The target was an SH3 domain-containing protein from Kribbella.

Target sequence: MSRLVNIGRVVAGTALAASSLAVINVSSAHAIDCSQSFPDNSPNSVLIAKPDSAYHTGPGAACAVKDHRSGQANILCYKFNEFGHRWFYARDLSTPNLTGWIWEGNTEGIAGVQPRRCGA

Starting minibinder sequence: QSSAAVRELGAIYQLFVRKKSQLEKFRKSGKFPLYKQPSDEYAKELEGLSPEERAEFAKKLEEIAKSGDSLESEAAKDLLEILSNVIARQQ

Computed backbone of the complex, before any changes:
């Protein structure tokens, strides 16, 4: 209840007072959960991140960026966010290891086995 | 095109119209598709803009998100999400 009014982006535009009115100025009464994590449902699935691609805490641009990585990462699973955009929950094995959410548009491609949906 | 901000979109007008059409189809189906069409066609168009152009389009899209009808607002928010992802990568 308290945050339904302000559920919008913590990082991006919804700081506009996501007031009770922001209640309805938004994606159909739901908001991106920026703290999602999932087990590996997609062994042998990999993506190639574009140079310096952002990995986020959740499957949306408004979720905080954890770090930026380039190149190959293991895909653990995928999800479509509230906009219907595909995001990969992926693990980049460079040092230090990073697991986070990368937007499909920030990938150059997928290799290996087709990934499975998160929670499937 | 119900608002002045839509008329000011210029170069990305066709992307906006395409996104509206896509979202209208989703509304008629009543559910998210198992696999939505790739966002990379939108990303490529937005990546081709200068950082200044992207910032200006973000501002226009925000205005449409606030002042447009339900479908226009949703399309603008969708494109803002994509644009923010492009900006986050490019620094």

Every structure and outcome here was predicted by computer, and no binding was measured.

## Variant 1: D78A

The D78A swap lowered predicted affinity. Asp78, in the binder's fourth helix, had formed a hydrogen bond to the target's His85, which alanine's methyl group cannot do. The variant could not be placed reliably, so blaming the missing bond remained an inference.

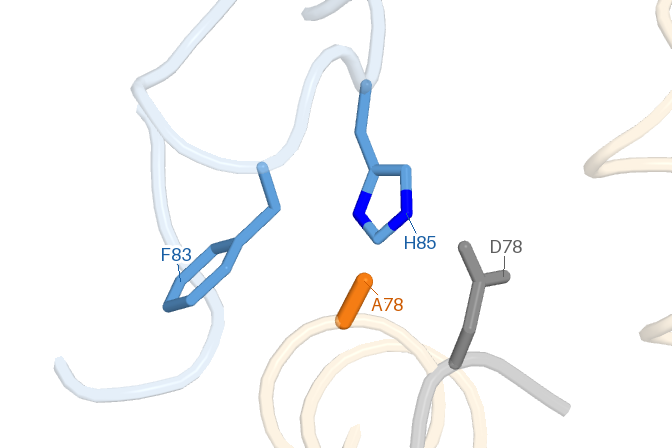
D78A near the target's Phe83 and His85, with the old side chain gray, the new one orange and target residues blue. These views use one predicted model apiece and draw its polar contacts as dashes; a bond that most other predictions lack is treated as absent in the text.

## Variant 2: A43E

With A43E, the binder was predicted to bind more weakly. Ala43, in its second helix, had rested against the target's Trp103. No dependable pose emerged, but a longer, charged side chain was probably a poor match for that aromatic surface.

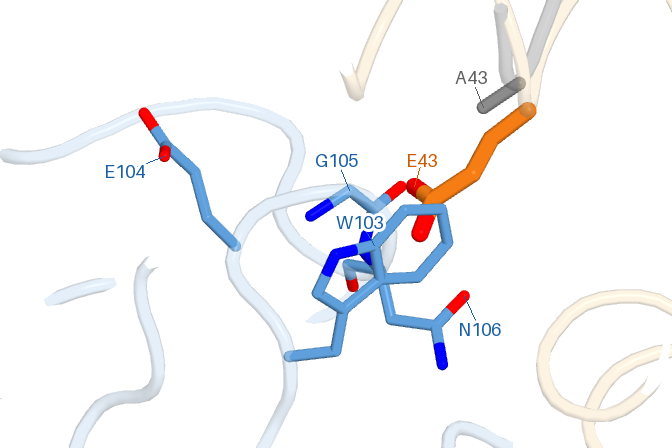
A43E laid onto the earlier pose, beside the target's Trp103, Glu104, Gly105 and Asn106.

## Variant 3: K77S

Computed binding went down with K77S, and the binder's placement became uncertain. Lys77, in its fourth helix, had only grazed the target's Phe83, too faint a contact to explain the loss. Serine's weaker tendency to form helices may have contributed.

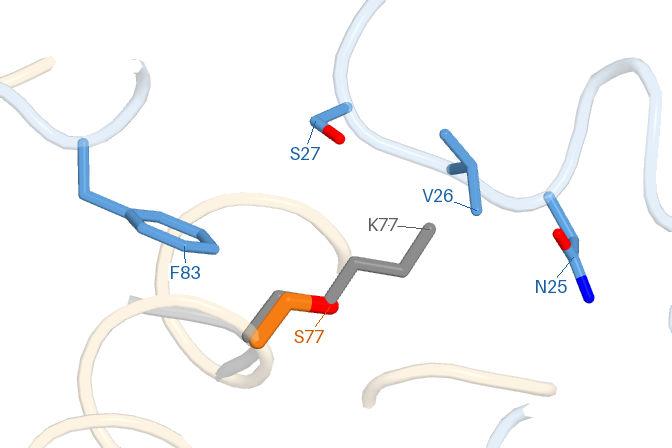
K77S superimposed on the earlier pose, with the target's Asn25, Val26, Ser27 and Phe83.

## Variant 4: S39L

The modelled interaction got weaker with S39L. Ser39, in a binder loop, had lain against the target's Trp103. Leucine often suits an aromatic neighbour, but here it may have been too bulky or missed serine's hydroxyl. The predicted complex was too uncertain to tell.

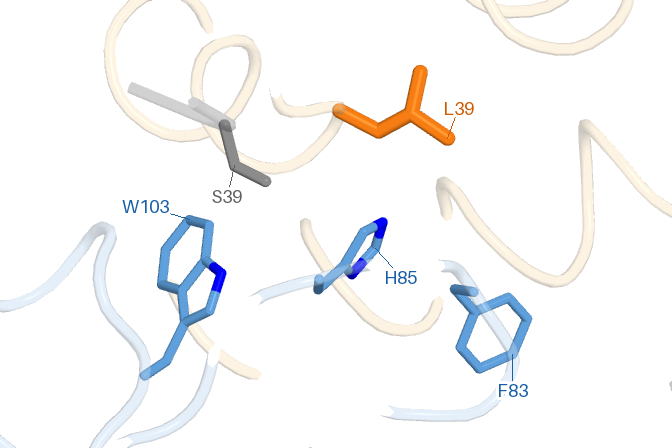
S39L set onto the earlier pose, near the target's Phe83, His85 and Trp103.

## Variant 5: K77E

K77E was predicted to bind worse and gave no trustworthy pose. Glutamate suits a helix, so helix preference alone could not account for both results at this binder position. Both swaps removed a positive charge, which may have mattered more than lysine's glancing contact with the target's Phe83.

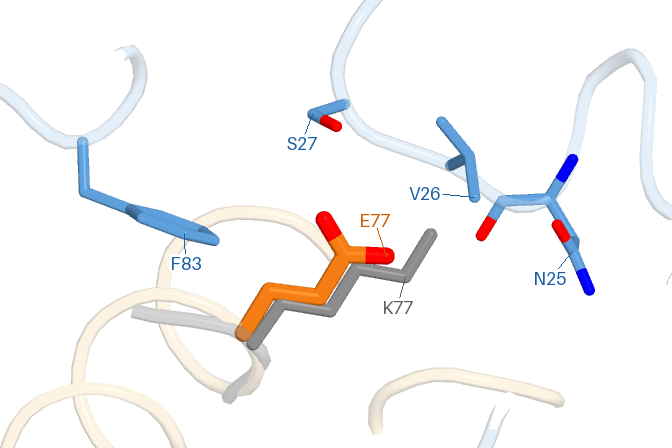
K77E overlaid on the earlier pose, with the target's Asn25, Val26, Ser27 and Phe83.

## Variant 6: E81I

Predicted affinity was lower with E81I. From the binder's fourth helix, Glu81 had formed hydrogen bonds to the target's Asn81 and the backbone of its Ala61, while lying against Ala61, Phe83 and His85. Isoleucine offers hydrocarbon surface but can form neither bond, a plausible reason why no clear binding arrangement was found.

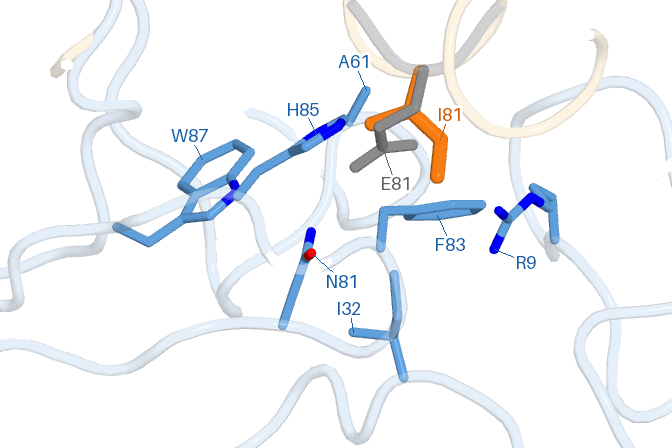
E81I laid onto the earlier pose, among target residues including Ala61, Asn81, Phe83 and His85.

## Variant 7: K36F

K36F left computed binding about the same. Lys36, in a binder loop, had leaned on the target's Phe80, whereas the new ring found no lasting partner. The binder's Phe32 picked up a contact with the target's Gly84, perhaps offsetting the loss. The starting sequence remained the working design.

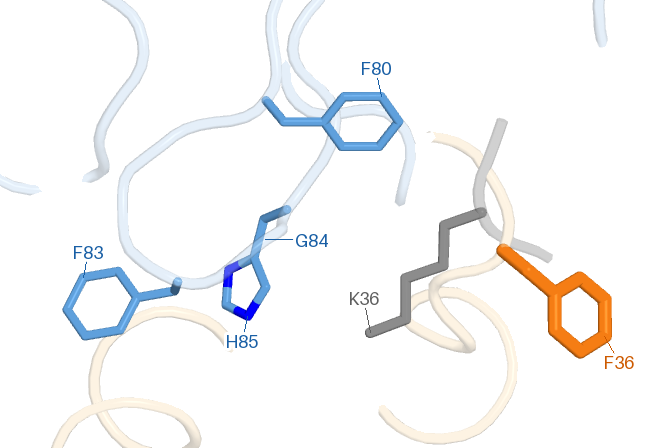
K36F beside the target's Phe80, Phe83, Gly84 and His85.

## Variant 8: K36R

With K36R, the binder was predicted to bind much more tightly. Its Arg36 kept the contact with the target's Phe80, added a salt bridge to Glu104 and lay against Arg86 despite their like charges. Elsewhere, the binder's Ser39 gained a hydrogen bond to the target's Trp103 and a contact with His85, and the binder's Asp40 met the target's Glu104.

Arginine's broad, flat guanidinium group can pair with a carboxylate while the side chain rests on an aromatic ring. That double role, which neither lysine nor phenylalanine had filled, probably anchored the loop. This variant became the working design.

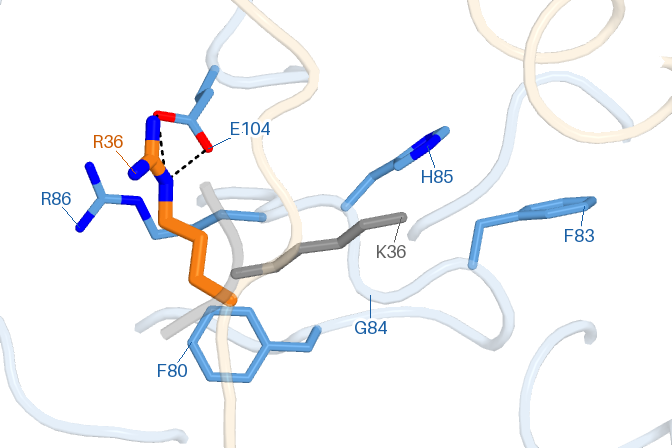
K36R among target residues including Phe80, Arg86 and Glu104.

## Variant 9: D78E

Computed binding fell sharply with D78E. In the working design, the binder's Asp78 touched the target's Phe83 and hydrogen-bonded to His85. Glutamate kept the charge but added a methylene group, and the pose became unreliable, suggesting that the carboxylate's exact reach mattered.

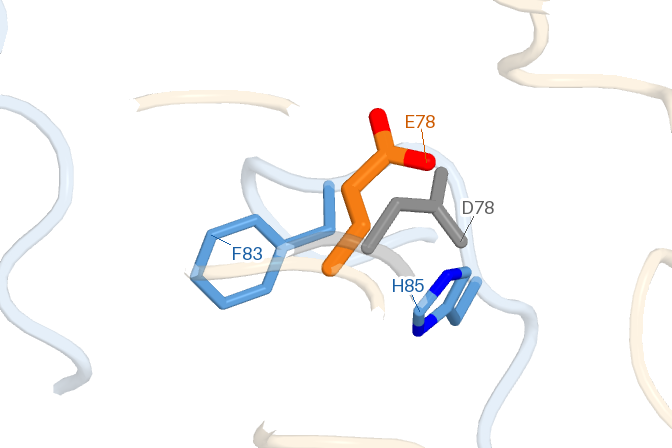
D78E next to the target's Phe83 and His85.

## Variant 10: N85R

N85R made the modelled interaction far weaker. Asn85, in the binder's fourth helix, had nestled against the target's Ala61, Trp87 and Trp103. Arginine was probably too long for that space, though there was no credible pose to confirm it.

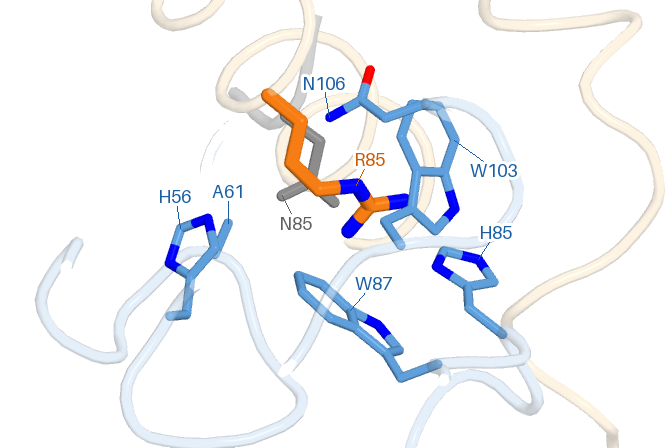
N85R superimposed on the earlier pose, near target residues including Ala61, Trp87 and Trp103.

## Variant 11: D78Y

The D78Y variant was predicted to bind far worse, with no settled position on the target. An aromatic ring might seem a good partner for the target's Phe83 and His85, but tyrosine presumably could not reproduce the short, charged hydrogen bond from the binder's Asp78.

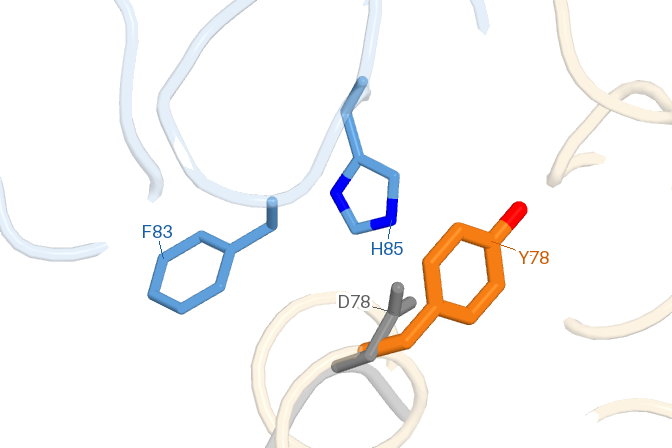
D78Y alongside the target's Phe83 and His85.

## Variant 12: E81A

Predicted affinity was much lower with E81A, and the docking was uncertain. Alanine removed both the carboxylate that had bonded to the target's Ala61 and Asn81 and most of the side chain that had touched Phe83 and His85. Since a small replacement fared poorly too, isoleucine's branched shape was unlikely to have been the whole problem at this binder position.

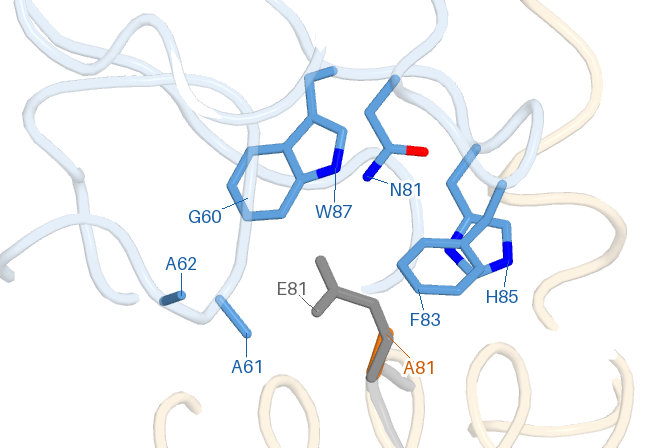
E81A set onto the earlier pose, with target residues including Ala61, Asn81, Phe83 and His85.

## Variant 13: Q37K

Q37K sent computed binding down steeply. The binder's loop residue Gln37 had sat against the target's Gly84, joined to it by a hydrogen bond between their backbones. Lys37 kept no consistent contact, and the binder shifted: its Arg36 left the target's Phe80, and its Ser39 lost the His85 contact and the bond to Trp103. Lysine has the same backbone atoms, so the side chain seemed to influence how the whole loop lay.

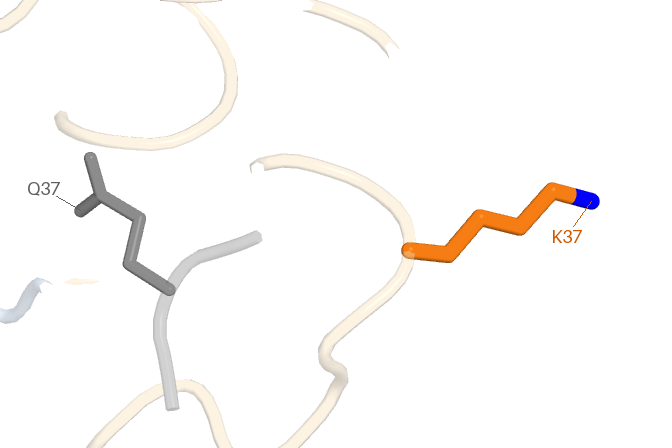
Q37K with the old binder laid onto the new pose and no target residue close enough to draw.

## Variant 14: E81Q

With E81Q, the binder was predicted to bind much more weakly and could not be positioned with confidence. Glutamine nearly matches glutamate's shape but is neutral and trades one accepting oxygen for a donor group. Together with the isoleucine and alanine results, this suggested that the site around the target's Ala61 and Asn81 needed the carboxylate itself.

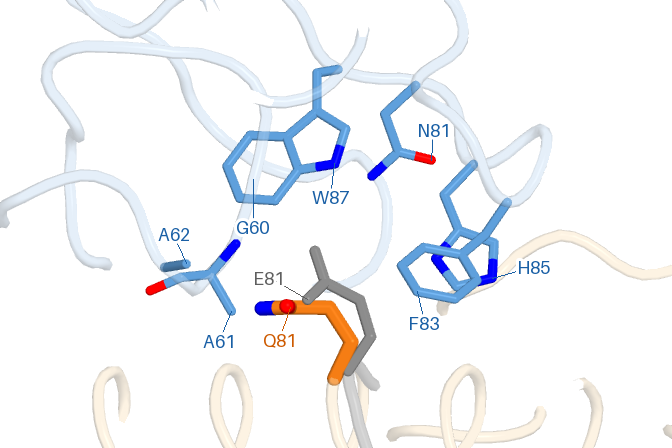
E81Q overlaid on the earlier pose, near target residues including Ala61, Asn81, Phe83 and His85.

## Variant 15: L34F

The modelled interaction got stronger with L34F. At this binder loop position, leucine and phenylalanine alike only brushed the target's Phe80 and Arg117, so the contacts did not explain the gain. The swap joined K36R in the working design.

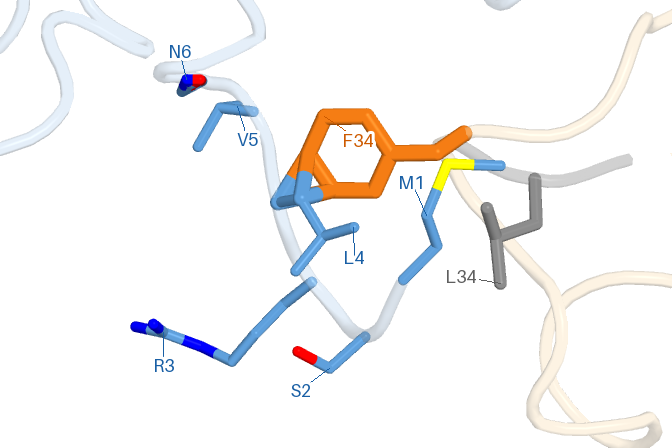
L34F with the old binder laid onto the new pose, near the target's Met1 through Asn6.

## Variant 16: L80Y

L80Y lowered predicted affinity greatly. Neither leucine nor tyrosine at this position in the binder's fourth helix held a contact with the target. Yet the pose moved: the binder's Ser39 lost its His85 contact and its bond to Trp103 on the target, and the binder's Asp40 drew away from the target's like-charged Glu104. The larger ring may have acted indirectly, by disturbing the binder's own packing.

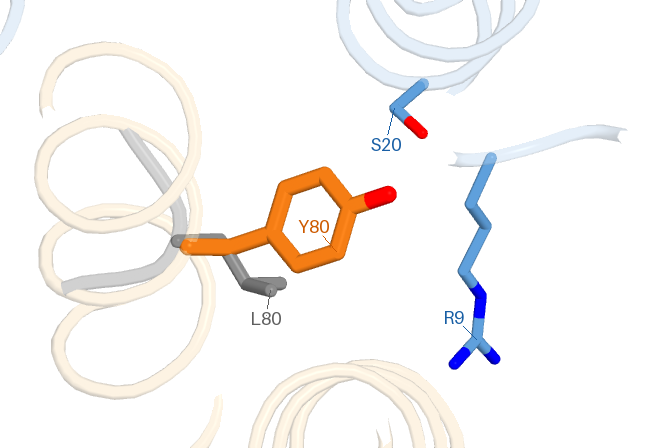
L80Y with the old binder laid onto the new pose, near the target's Arg9 and Ser20.

## Variant 17: D40A

The D40A variant was predicted to bind better. Asp40, in the binder's second helix, had pressed against the target's Glu104, bringing two negative charges together. Alanine kept the contact without the charge, probably relieving repulsion beside the Arg36 salt bridge from the binder. The pose shifted, and the backbone of the binder's Asn85 gained a hydrogen bond to the target's Asn106. D40A was carried into the working design.

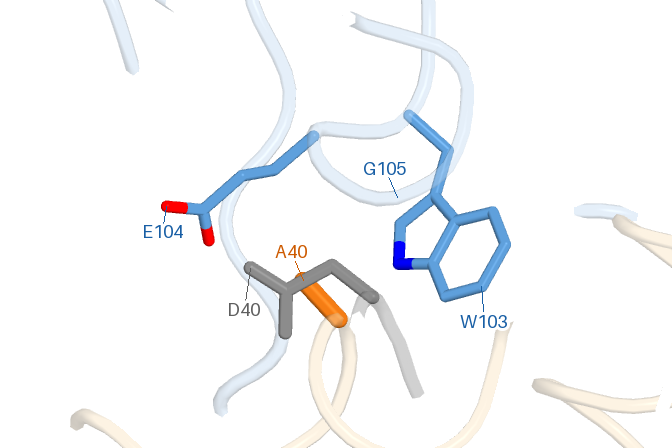
D40A beside the target's Trp103, Glu104 and Gly105.

## Variant 18: D78T

Computed binding dropped a long way with D78T, leaving no convincing pose. The binder's Asp78 had both touched and hydrogen-bonded to the target's His85. Threonine is short and polar, but also neutral and branched. Like alanine, glutamate and tyrosine, it appeared to lack aspartate's combination of charge and reach.

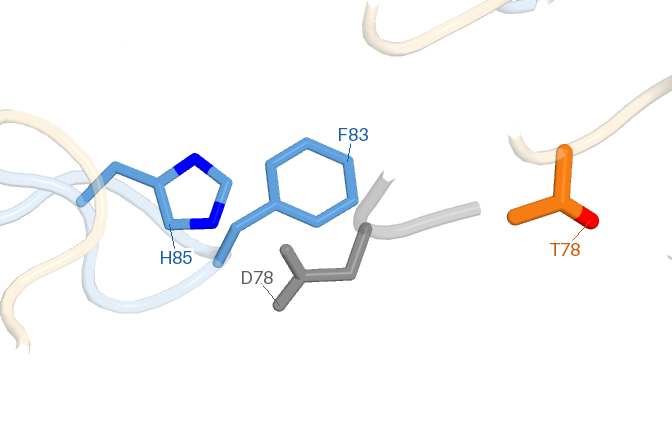
D78T laid onto the earlier pose, next to the target's Phe83 and His85.

## Variant 19: S39A

S39A made the modelled interaction much weaker. The binder's Ala39 still touched the target's Trp103 but lost serine's hydrogen bond to it and the contact with His85. As the pose shifted, the binder's Arg36 left the target's Phe80, and its Gln37 lost both the Phe83 contact and the backbone bond to Gly84. A new contact between the binder's Phe32 and the target's Gly84 did not compensate. Since leucine had also lowered predicted affinity, the small hydroxyl seemed to help hold this loop in place.

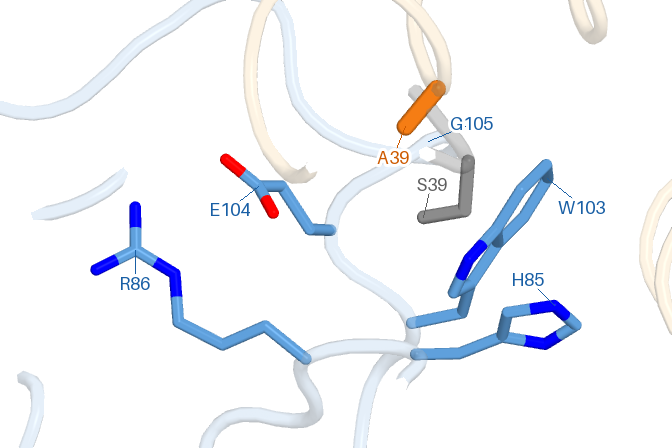
S39A near the target's His85, Arg86, Trp103, Glu104 and Gly105.

## What the predictions favored

The best design carried L34F+K36R+D40A. It was predicted to bind far more tightly than the start, with a confidently modelled interface.

Final sequence: QSSAAVRELGAIYQLFVRKKSQLEKFRKSGKFPFYRQPSAEYAKELEGLSPEERAEFAKKLEEIAKSGDSLESEAAKDLLEILSNVIARQQ

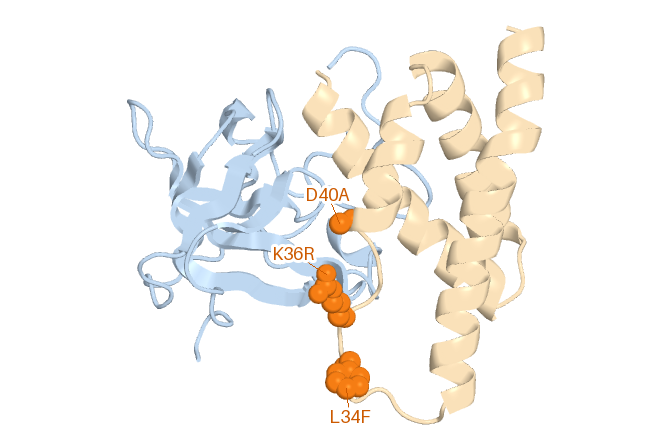
The whole final complex, with the target pale blue, the binder pale orange and the side chains that differ from the start as orange spheres.

The predictions favored two main areas of contact. In the binder's loop, they preferred arginine at 36 to span the target's Phe80 and Glu104, glutamine at 37 against Gly84, and serine at 39 to bond with Trp103. Just beyond, small neutral side chains at binder positions 40 and 43 suited the target surface from Trp103 to Gly105. Phenylalanine at binder position 34 helped for reasons that stayed unclear.

On the binder's fourth helix, they favored aspartate at 78 for the target's His85, glutamate at 81 for its Ala61 and Asn81, and compact asparagine at 85 against its Trp87 and Trp103. The binder's Ile82 and Val86 also covered that Trp103, its Glu47 formed a salt bridge to the target's Lys50, and its Ala88 and Arg89 added hydrogen bonds, though none of these was varied.

The predictions disfavored negative charge near the target's Glu104, larger side chains against its Trp103, and even conservative replacements for the binder's Asp78 and Glu81. They also argued for keeping the binder's Lys77 and Leu80, which mattered despite having little or no contact with the target.